Designing a minibinder against an HTH domain-containing protein, one round at a time

The target is an HTH domain-containing protein from Peribacillus, and the binder is a 79-residue minibinder.

Target sequence: MGLLVIGIPSTDANERVSAITQALNNEFGIPVETISLFSNLESEDIKKFMKENDSLSIEKRYKLAVTVLFLHYICK

Starting binder sequence: MNKEKKESELSEEVKEFLDQARTFVEKPEKAGSKNKDAIKLILERLEEILKRLYDDFPDMRDEIEELISKIEKHLKKLN

A model of the two together, with the target as the first chain:
Amino acid sequence: MGLLVIGIPSTDANERVSAITQALNNEFGIPVETISLFSNLESEDIKKFMKENDSLSIEKRYKLAVTVLFLHYICK
Amino acid sequence: MNKEKKESELSEEVKEFLDQARTFVEKPEKAGSKNKDAIKLILERLEEILKRLYDDFPDMRDEIEELISKIEKHLKKLN
Repeated sequence: MGLLVIGIPSTDANERVSAITQALNNEFGIPVETISLFSNLESEDIKKFMKENDSLSIEKRYKLAVTVLFLHYICK
Repeated sequence: MNKEKKESELSEEVKEFLDQARTFVEKPEKAGSKNKDAIKLILERLEEILKRLYDDFPDMRDEIEELISKIEKHLKKLN
């Protein structure tokens, strides 16, 4: 297990989650609306997070991170 | 120990993966016709992984078969 990037909030972790979210959308063709469905977040909150990596509460960032890491693992 | 993994740690990681997969499999029924191509891609990839886990983790076969069956039902509806 060890120290997971998701388990320790940091600027690098936020940037990594944002990059993965953008890759799902731009490279794998997974619309933000699909990410919204699986994370239980509003699409606008996700779009804002990708522009401003500190715009989500800690709990919402955790939900997003879990979702996009799982989707990215699946789609690779 | 770097070349060997404890079976209990790996089994727990697979259990966590299966729990997450279950929550994902439940979502497509709520999506309707939106995001059909993306949901299909996700379900197809997930099924591929589950089939590999089925071969590698016999103690979890019942749980994996249930998930694969649900995925296949969803994929039929998306076509």

Every structure and every binding effect described here is computed; none has been measured.

Round 1. What happens when two neighboring positions on the binder's helix 1 become bulkier or greasier, through F17W and Q20L together? In the starting design, F17 packs against the target's F70 and Y73, and Q20 rests on F70.

Prediction: the pair is expected to leave affinity about where it was, so the starting design remains the working design. W17 keeps both of F17's contacts, while L20 holds F70 and adds V66. Elsewhere, K27 loses its contact with L37. One aromatic ring replacing another on the same two residues probably changes little.

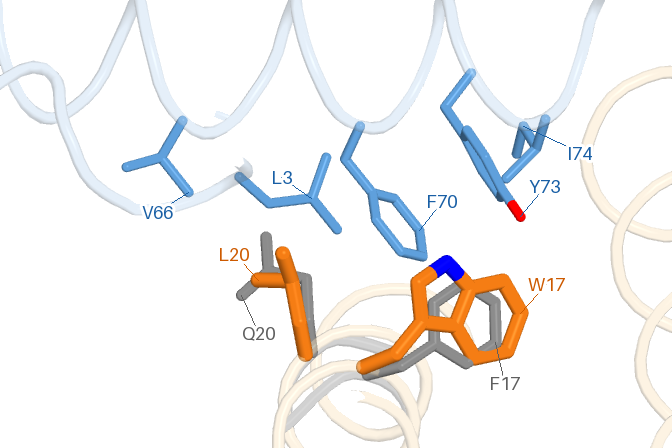
Close-up of F17W and Q20L near the target's V66, F70, Y73 and I74, with the old side chains gray, the new ones orange and the target's residues blue. Here and below, any dashes link polar atoms that lie close in one sampled model; some don't hold up in repeat predictions, and the text doesn't count them.

Round 2. Can a greasy side chain replace a polar one in the loop between the binder's first two helices? The replacement is N35I. N35 packs against the target's E33 and T34, and its side chain hydrogen-bonds to T34.

Prediction: N35I is expected to reduce affinity, and it is not kept. I35 still leans on E33 and reaches L37, but the contact with T34 is gone, hydrogen bond included. The likely reason is polarity: isoleucine's side chain cannot form a hydrogen bond, so T34 loses its partner.

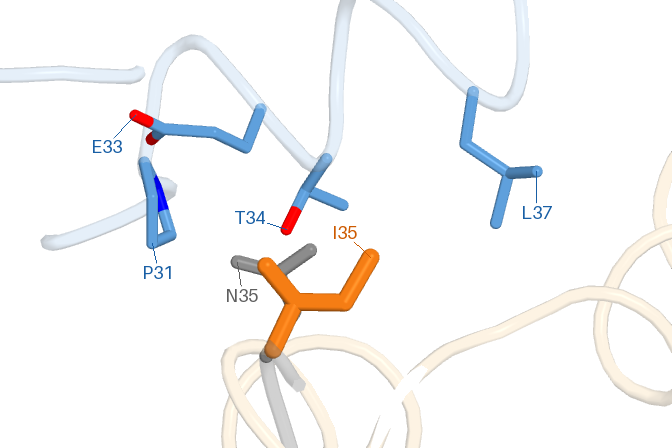
Close-up of N35I beside the target's P31, E33, T34 and L37.

Round 3. Does an aromatic ring help at a position that hardly meets the target? L41, on the binder's helix 2, makes only slight contact with F28 and C75. The replacement is L41F.

Prediction: no clear change in binding is expected, and L41 stays in the working design. F41 does settle against the target's I30 and C75, yet the binder's R45 gives up its own contact with C75. The gain and the loss may roughly cancel.

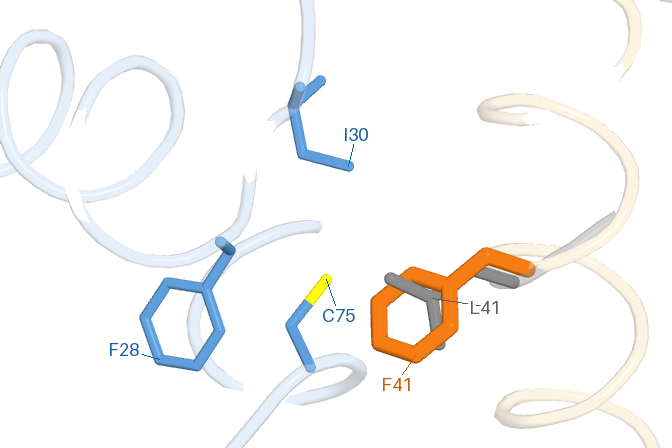
Close-up of L41F beside the target's F28, I30 and C75.

Round 4. What if the loop asparagine becomes a proline? In N35P, the residue being replaced is the one that packs on the target's E33 and T34 and hydrogen-bonds to T34.

Prediction: this is computed to be strongly unfavorable, and the working design keeps N35. P35 only grazes P31 and T34. Proline has no polar side-chain group to offer T34, and its rigid ring also restricts the loop's backbone; either could contribute to the loss.

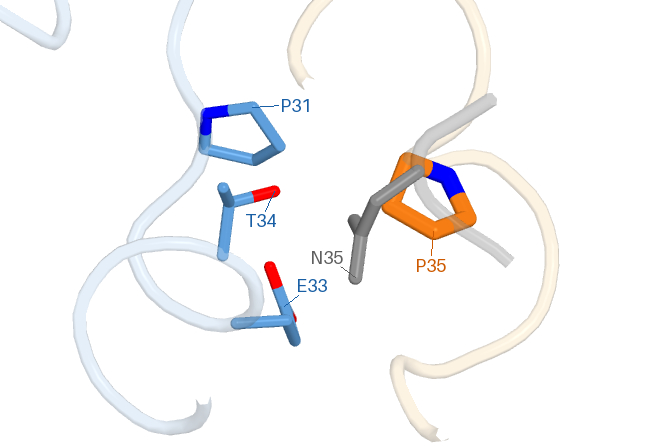
Close-up of N35P beside the target's P31, E33 and T34.

Round 5. How does the interface respond when two contact residues shrink at once? The replacements are F24V, on helix 1, and N35A, in the loop. F24 packs against the target's F38, T67, F70 and L71, while N35 packs on E33 and T34 and hydrogen-bonds to T34.

Prediction: together they are expected to hurt, and neither is kept. V24 retains only F38 and F70, A35 scarcely meets T34, and the binder's A38 also lets go of T34. Smaller side chains probably leave contact surface unfilled, but this round cannot say which replacement costs more.

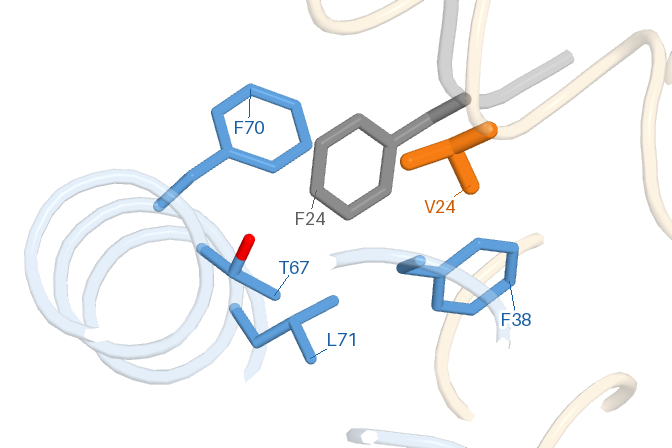
Close-up of F24V beside the target's F38, T67, F70 and L71.

Round 6. If a ring at position 41 also carries a polar group, does that matter? The replacement is L41Y, again starting from a leucine that makes only slight contact with the target's F28 and C75.

Prediction: binding is expected to stay about the same, so L41 remains. Y41 packs on C75 and hydrogen-bonds to its backbone. R45 gains a hydrogen bond to the backbone of I74 but no longer packs on C75. Despite the new polar contacts, no clear benefit is computed, and the contacts do not fully explain why.

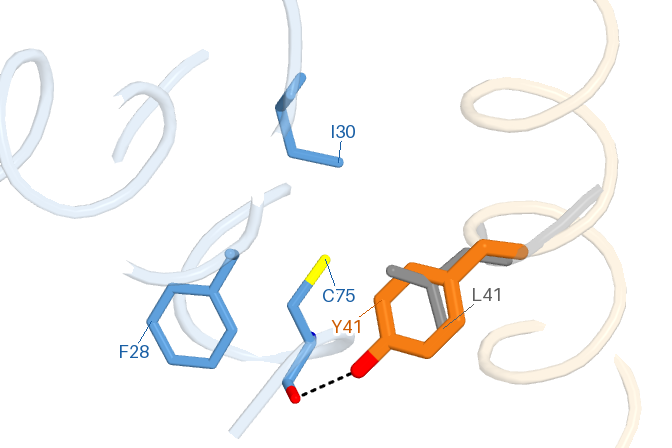
Close-up of L41Y beside the target's F28, I30 and C75.

Round 7. What does a proline within helix 1 contribute? P28 has no steady contact with the target, and the replacement is P28A.

Prediction: P28A is expected to enhance affinity, and it is carried forward into the working design. A28 now packs on the target's F38, and the neighboring K27 hydrogen-bonds to the backbone of F38 while losing its contact with L37. A plausible reason is that alanine suits a helix far better than proline does, which may let this stretch sit more comfortably against the target.

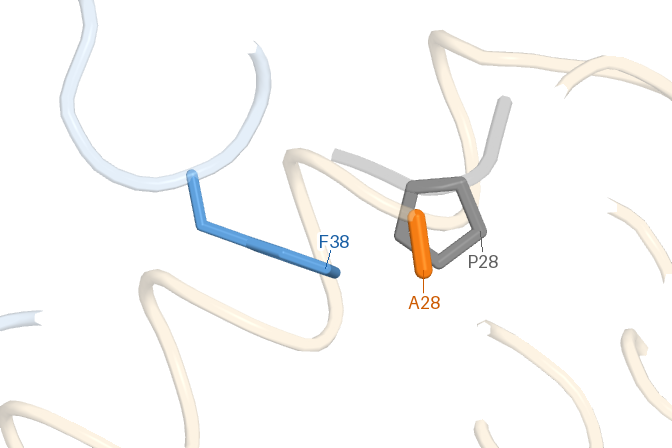
Close-up of P28A beside the target's F38.

Round 8. Can helix 2 take a small polar residue and a larger aromatic one side by side? The replacements are A38S and I39F. In the working design, A38 packs on the target's T34 and I39 on F38.

Prediction: the pair is computed to be strongly unfavorable, and both are dropped. S38 gains a hydrogen bond to T34, and F39 touches L37 as well as F38, but N35 loses its packing on T34. On paper the replaced residues gain contacts, so contacts alone do not explain the result. The greater bulk of phenylalanine may be hard to fit here, though the pair is not separated.

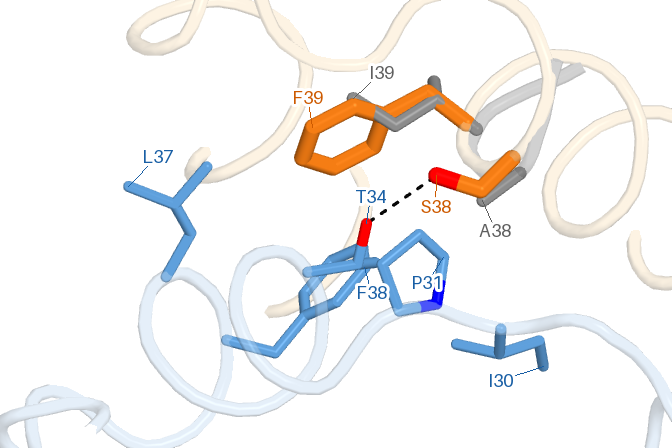
Close-up of A38S and I39F beside the target's I30, P31, T34, L37 and F38.

Round 9. What follows from reversing a charge near the end of helix 1 while placing a ring on helix 2? The replacements are K30E and I49H. K30 has no steady target contact; I49 packs on the target's Y73 and I74.

Prediction: the two together are expected to help, and both join P28A in the working design. E30 still meets nothing on the target, and H49 keeps Y73 and I74. Nearby, L46 now packs on F70, and K27 hydrogen-bonds to N40 instead of the backbone of F38. Histidine's aromatic ring may suit Y73, but the benefit cannot be assigned to either replacement alone.

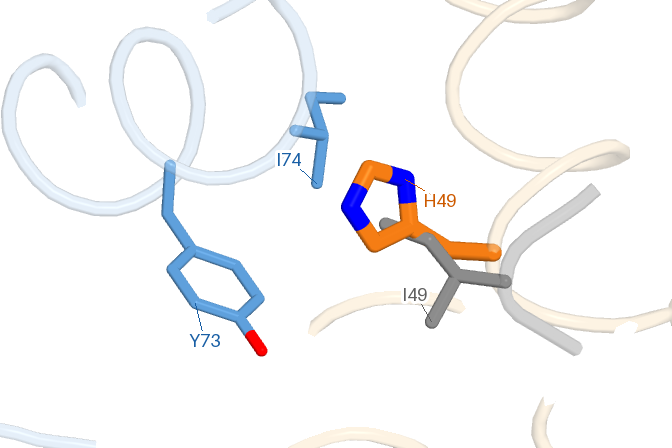
Close-up of I49H beside the target's Y73 and I74.

Round 10. Does N35I fare differently in the updated working design? Here N35 still packs on the target's T34 and hydrogen-bonds to it.

Prediction: N35I is expected to reduce affinity substantially, and N35 stays. I35 packs on E33 and T34, so it keeps its place beside T34 but not the hydrogen bond. A38 picks up P31, while I42 loses I30. As in Round 2, the missing polar partner for T34 is the likely problem.

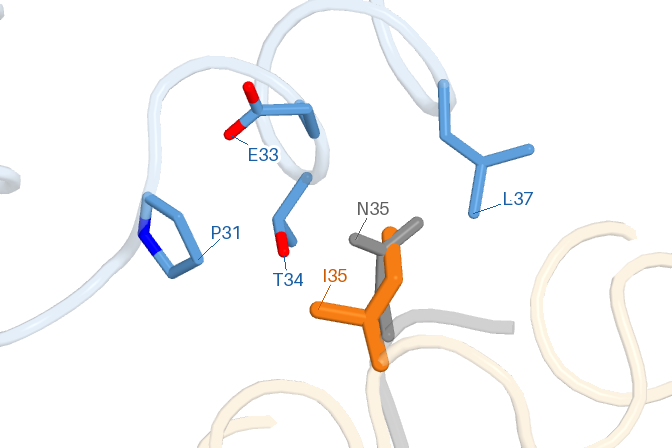
Close-up of N35I in the updated working design, beside the target's P31, E33, T34 and L37.

Round 11. How much polarity and charge will the middle of helix 1 accept? The replacements are Q20N and A21R. Q20 packs on the target's F70, and A21 just reaches the same residue.

Prediction: a large loss of affinity is expected, and neither replacement is kept. N20 has no steady target contact, while R21 packs on F70. Meanwhile F17 loses F70, Y73 and I74 altogether. A long, charged arginine among nonpolar residues may be displacing F17, although the shorter N20 could also contribute.

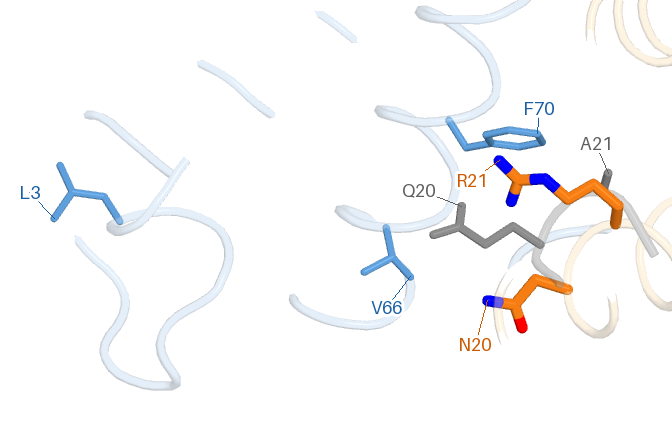
Close-up of Q20N and A21R beside the target's L3, V66 and F70.

Round 12. Could a ring at position 41 make up for a greasy residue in the loop? The replacements are N35I and L41F. N35 packs on and hydrogen-bonds to the target's T34; L41 makes slight contact with F28 and I30.

Prediction: the combination is computed to be highly unfavorable, and the working design is unchanged. F41 packs on F28 and C75, and I35 on T34, but the hydrogen bond to T34 is lost. N35I also hurt alone, whereas L41F alone made no clear difference, so the loop replacement is the likelier cause.

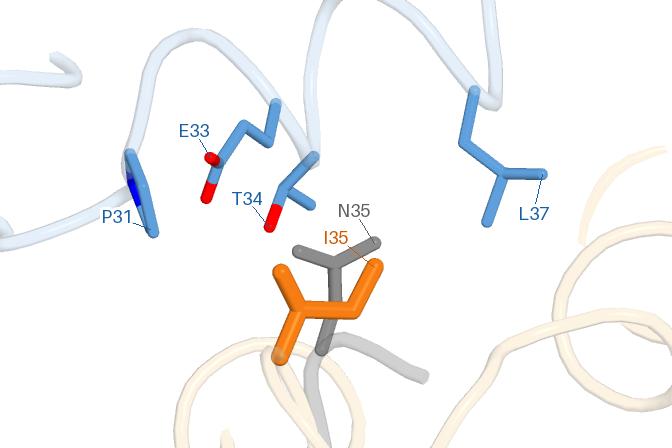
Close-up of N35I, from the pair with L41F, beside the target's P31, E33, T34 and L37.

Round 13. Does a reversed charge matter where helix 1 does not touch the target? The replacement is E16K, at a position with no steady target contact.

Prediction: affinity is expected to hold roughly steady, and E16 stays. K16 makes no steady contact either. A28 loses its packing on F38, apparently at little cost. With no direct partner on the target, the change of charge probably has little to act on.

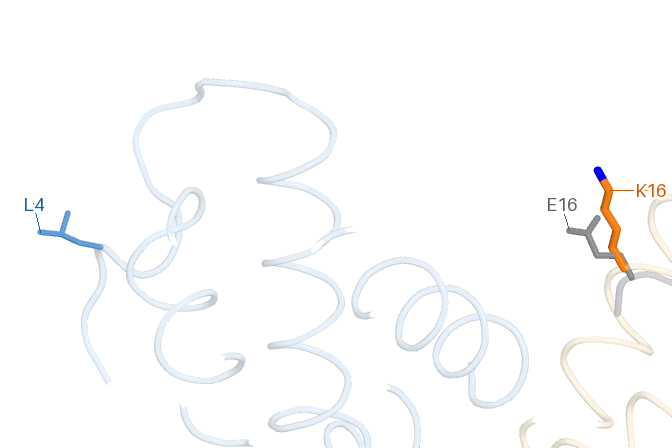
Close-up of E16K, with the target's L4 the nearest residue drawn.

Round 14. Can helix 2 trade one small residue for another and one positive charge for another? The replacements are A38S and R45K. A38 packs on the target's T34; R45 packs on C75 and hydrogen-bonds to the backbone of I74 and K76.

Prediction: little net effect on binding is expected, and neither replacement is adopted. S38 packs on T34 and hydrogen-bonds to it, just as N35 loses both of those contacts. K45 packs on I74 and C75 without R45's hydrogen bonds. One polar partner for T34 seems to stand in for another, which may explain the even result.

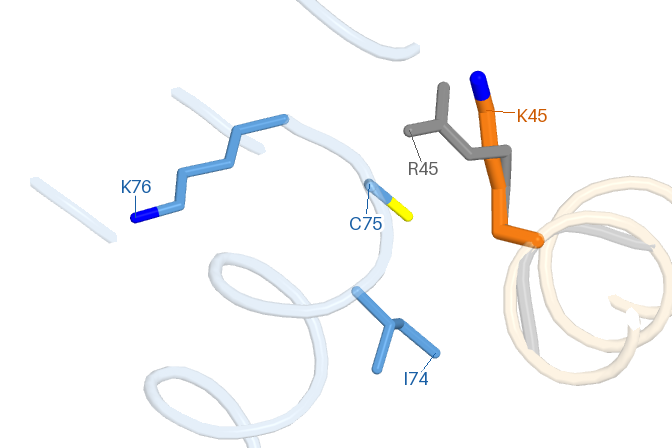
Close-up of R45K beside the target's I74, C75 and K76.

Round 15. Is there room for a large aromatic residue at position 20? The replacement is Q20Y, and Q20 packs on the target's F70.

Prediction: Q20Y is expected to make no clear difference, so Q20 is retained. Y20 packs on both V66 and F70, the same pair that L20 reached in Round 1. The largely nonpolar surroundings probably accept a bigger side chain without rewarding it.

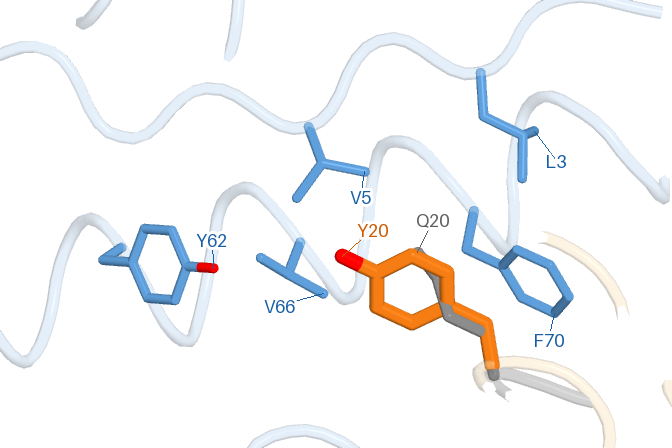
Close-up of Q20Y beside the target's V5, Y62, V66 and F70.

Round 16. Does the shape of a greasy residue matter near the start of helix 1? The replacement is L10I, at a position with no steady target contact.

Prediction: binding is expected to be essentially unchanged, and L10 stays. I10 makes no target contact either. Leucine and isoleucine are similar in size and polarity, which fits the quiet result.

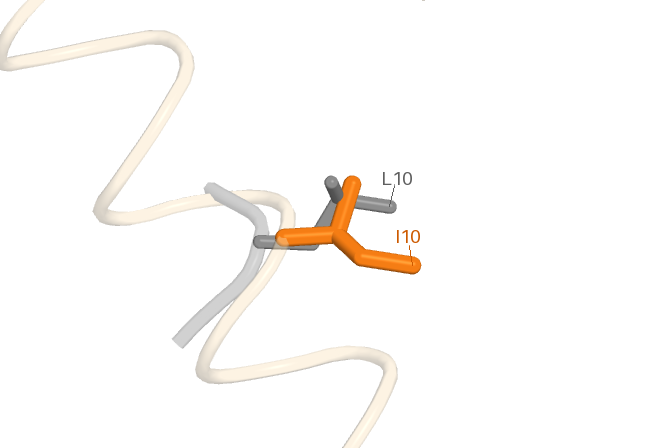
Close-up of L10I, with no target residue near enough to be drawn.

Round 17. Can flexible or greasy side chains take over from a ring and a positive charge? The replacements are F24M and R45I. F24 packs on the target's F38, T67, F70 and L71; R45 packs on C75 and hydrogen-bonds to the backbone of I74 and K76.

Prediction: the pair is expected to weaken binding, and neither is carried forward. M24 loses T67, and I45 packs on I74 and C75 without the hydrogen bonds. K27 also loses its hydrogen bond to N40, and H49 its contact with Y73. Losing an aromatic ring at one position and a charge at the other may both matter, but their shares are unknown.

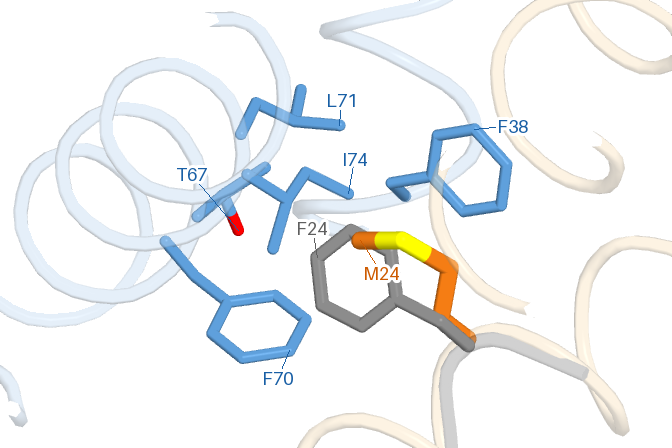
Close-up of F24M beside the target's F38, T67, F70, L71 and I74.

The best design overall is the one reached in Round 9, with P28A, K30E and I49H. It is predicted to bind far better than the starting design, through a confidently modelled interface.

Final binder sequence: MNKEKKESELSEEVKEFLDQARTFVEKAEEAGSKNKDAIKLILERLEEHLKRLYDDFPDMRDEIEELISKIEKHLKKLN

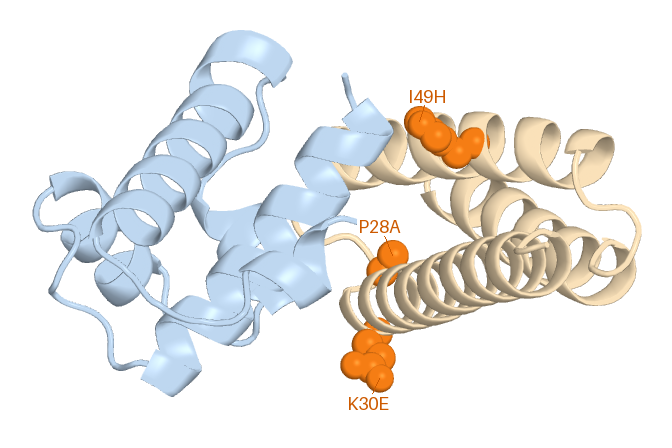
The whole final complex, with the target pale blue, the binder pale orange and the side chains that differ from the start shown as orange spheres.

What this target wants from a binder

The predictions favor a nonpolar, partly aromatic face on the binder, with a few well-placed polar groups at its edges. On helix 1, F17 and F24 cover the target's F70 and its neighbors. Tryptophan appears acceptable at 17. At 24, both smaller or non-aromatic choices came out worse, though each was tried alongside another replacement, so keeping phenylalanine is the cautious choice. Position 20 tolerates glutamine, leucine or tyrosine against F70; asparagine there, paired with arginine at 21, came with a large predicted loss.

The clearest lesson is in the loop. N35 gives T34 a polar partner, and isoleucine or proline there is predicted to hurt, sometimes badly. Alanine also appeared in a losing pair. Serine at 38 may share the polar role, but it showed no clear advantage.

On helix 2, I42 and L46 supply greasy contact with F38, F70, L71 and I74. I39 also covers F38, and enlarging it to phenylalanine is best avoided, with some doubt because that was tested only in a pair. Position 45 seems to suit a positive charge near the end of the target's last helix: lysine was tolerated, while isoleucine was part of a losing pair. Position 49 can hold a histidine against Y73 and I74, though its benefit is not separated from that of K30E.

Finally, residues outside the main contacts can still matter. Replacing the proline at 28 with alanine is predicted to help, while changes at 10 and 16 are predicted to do little. The predictions favor keeping helices free of awkward prolines, keeping T34 supplied with a polar partner, and not assuming that added contacts, such as those at 41, will bring tighter binding.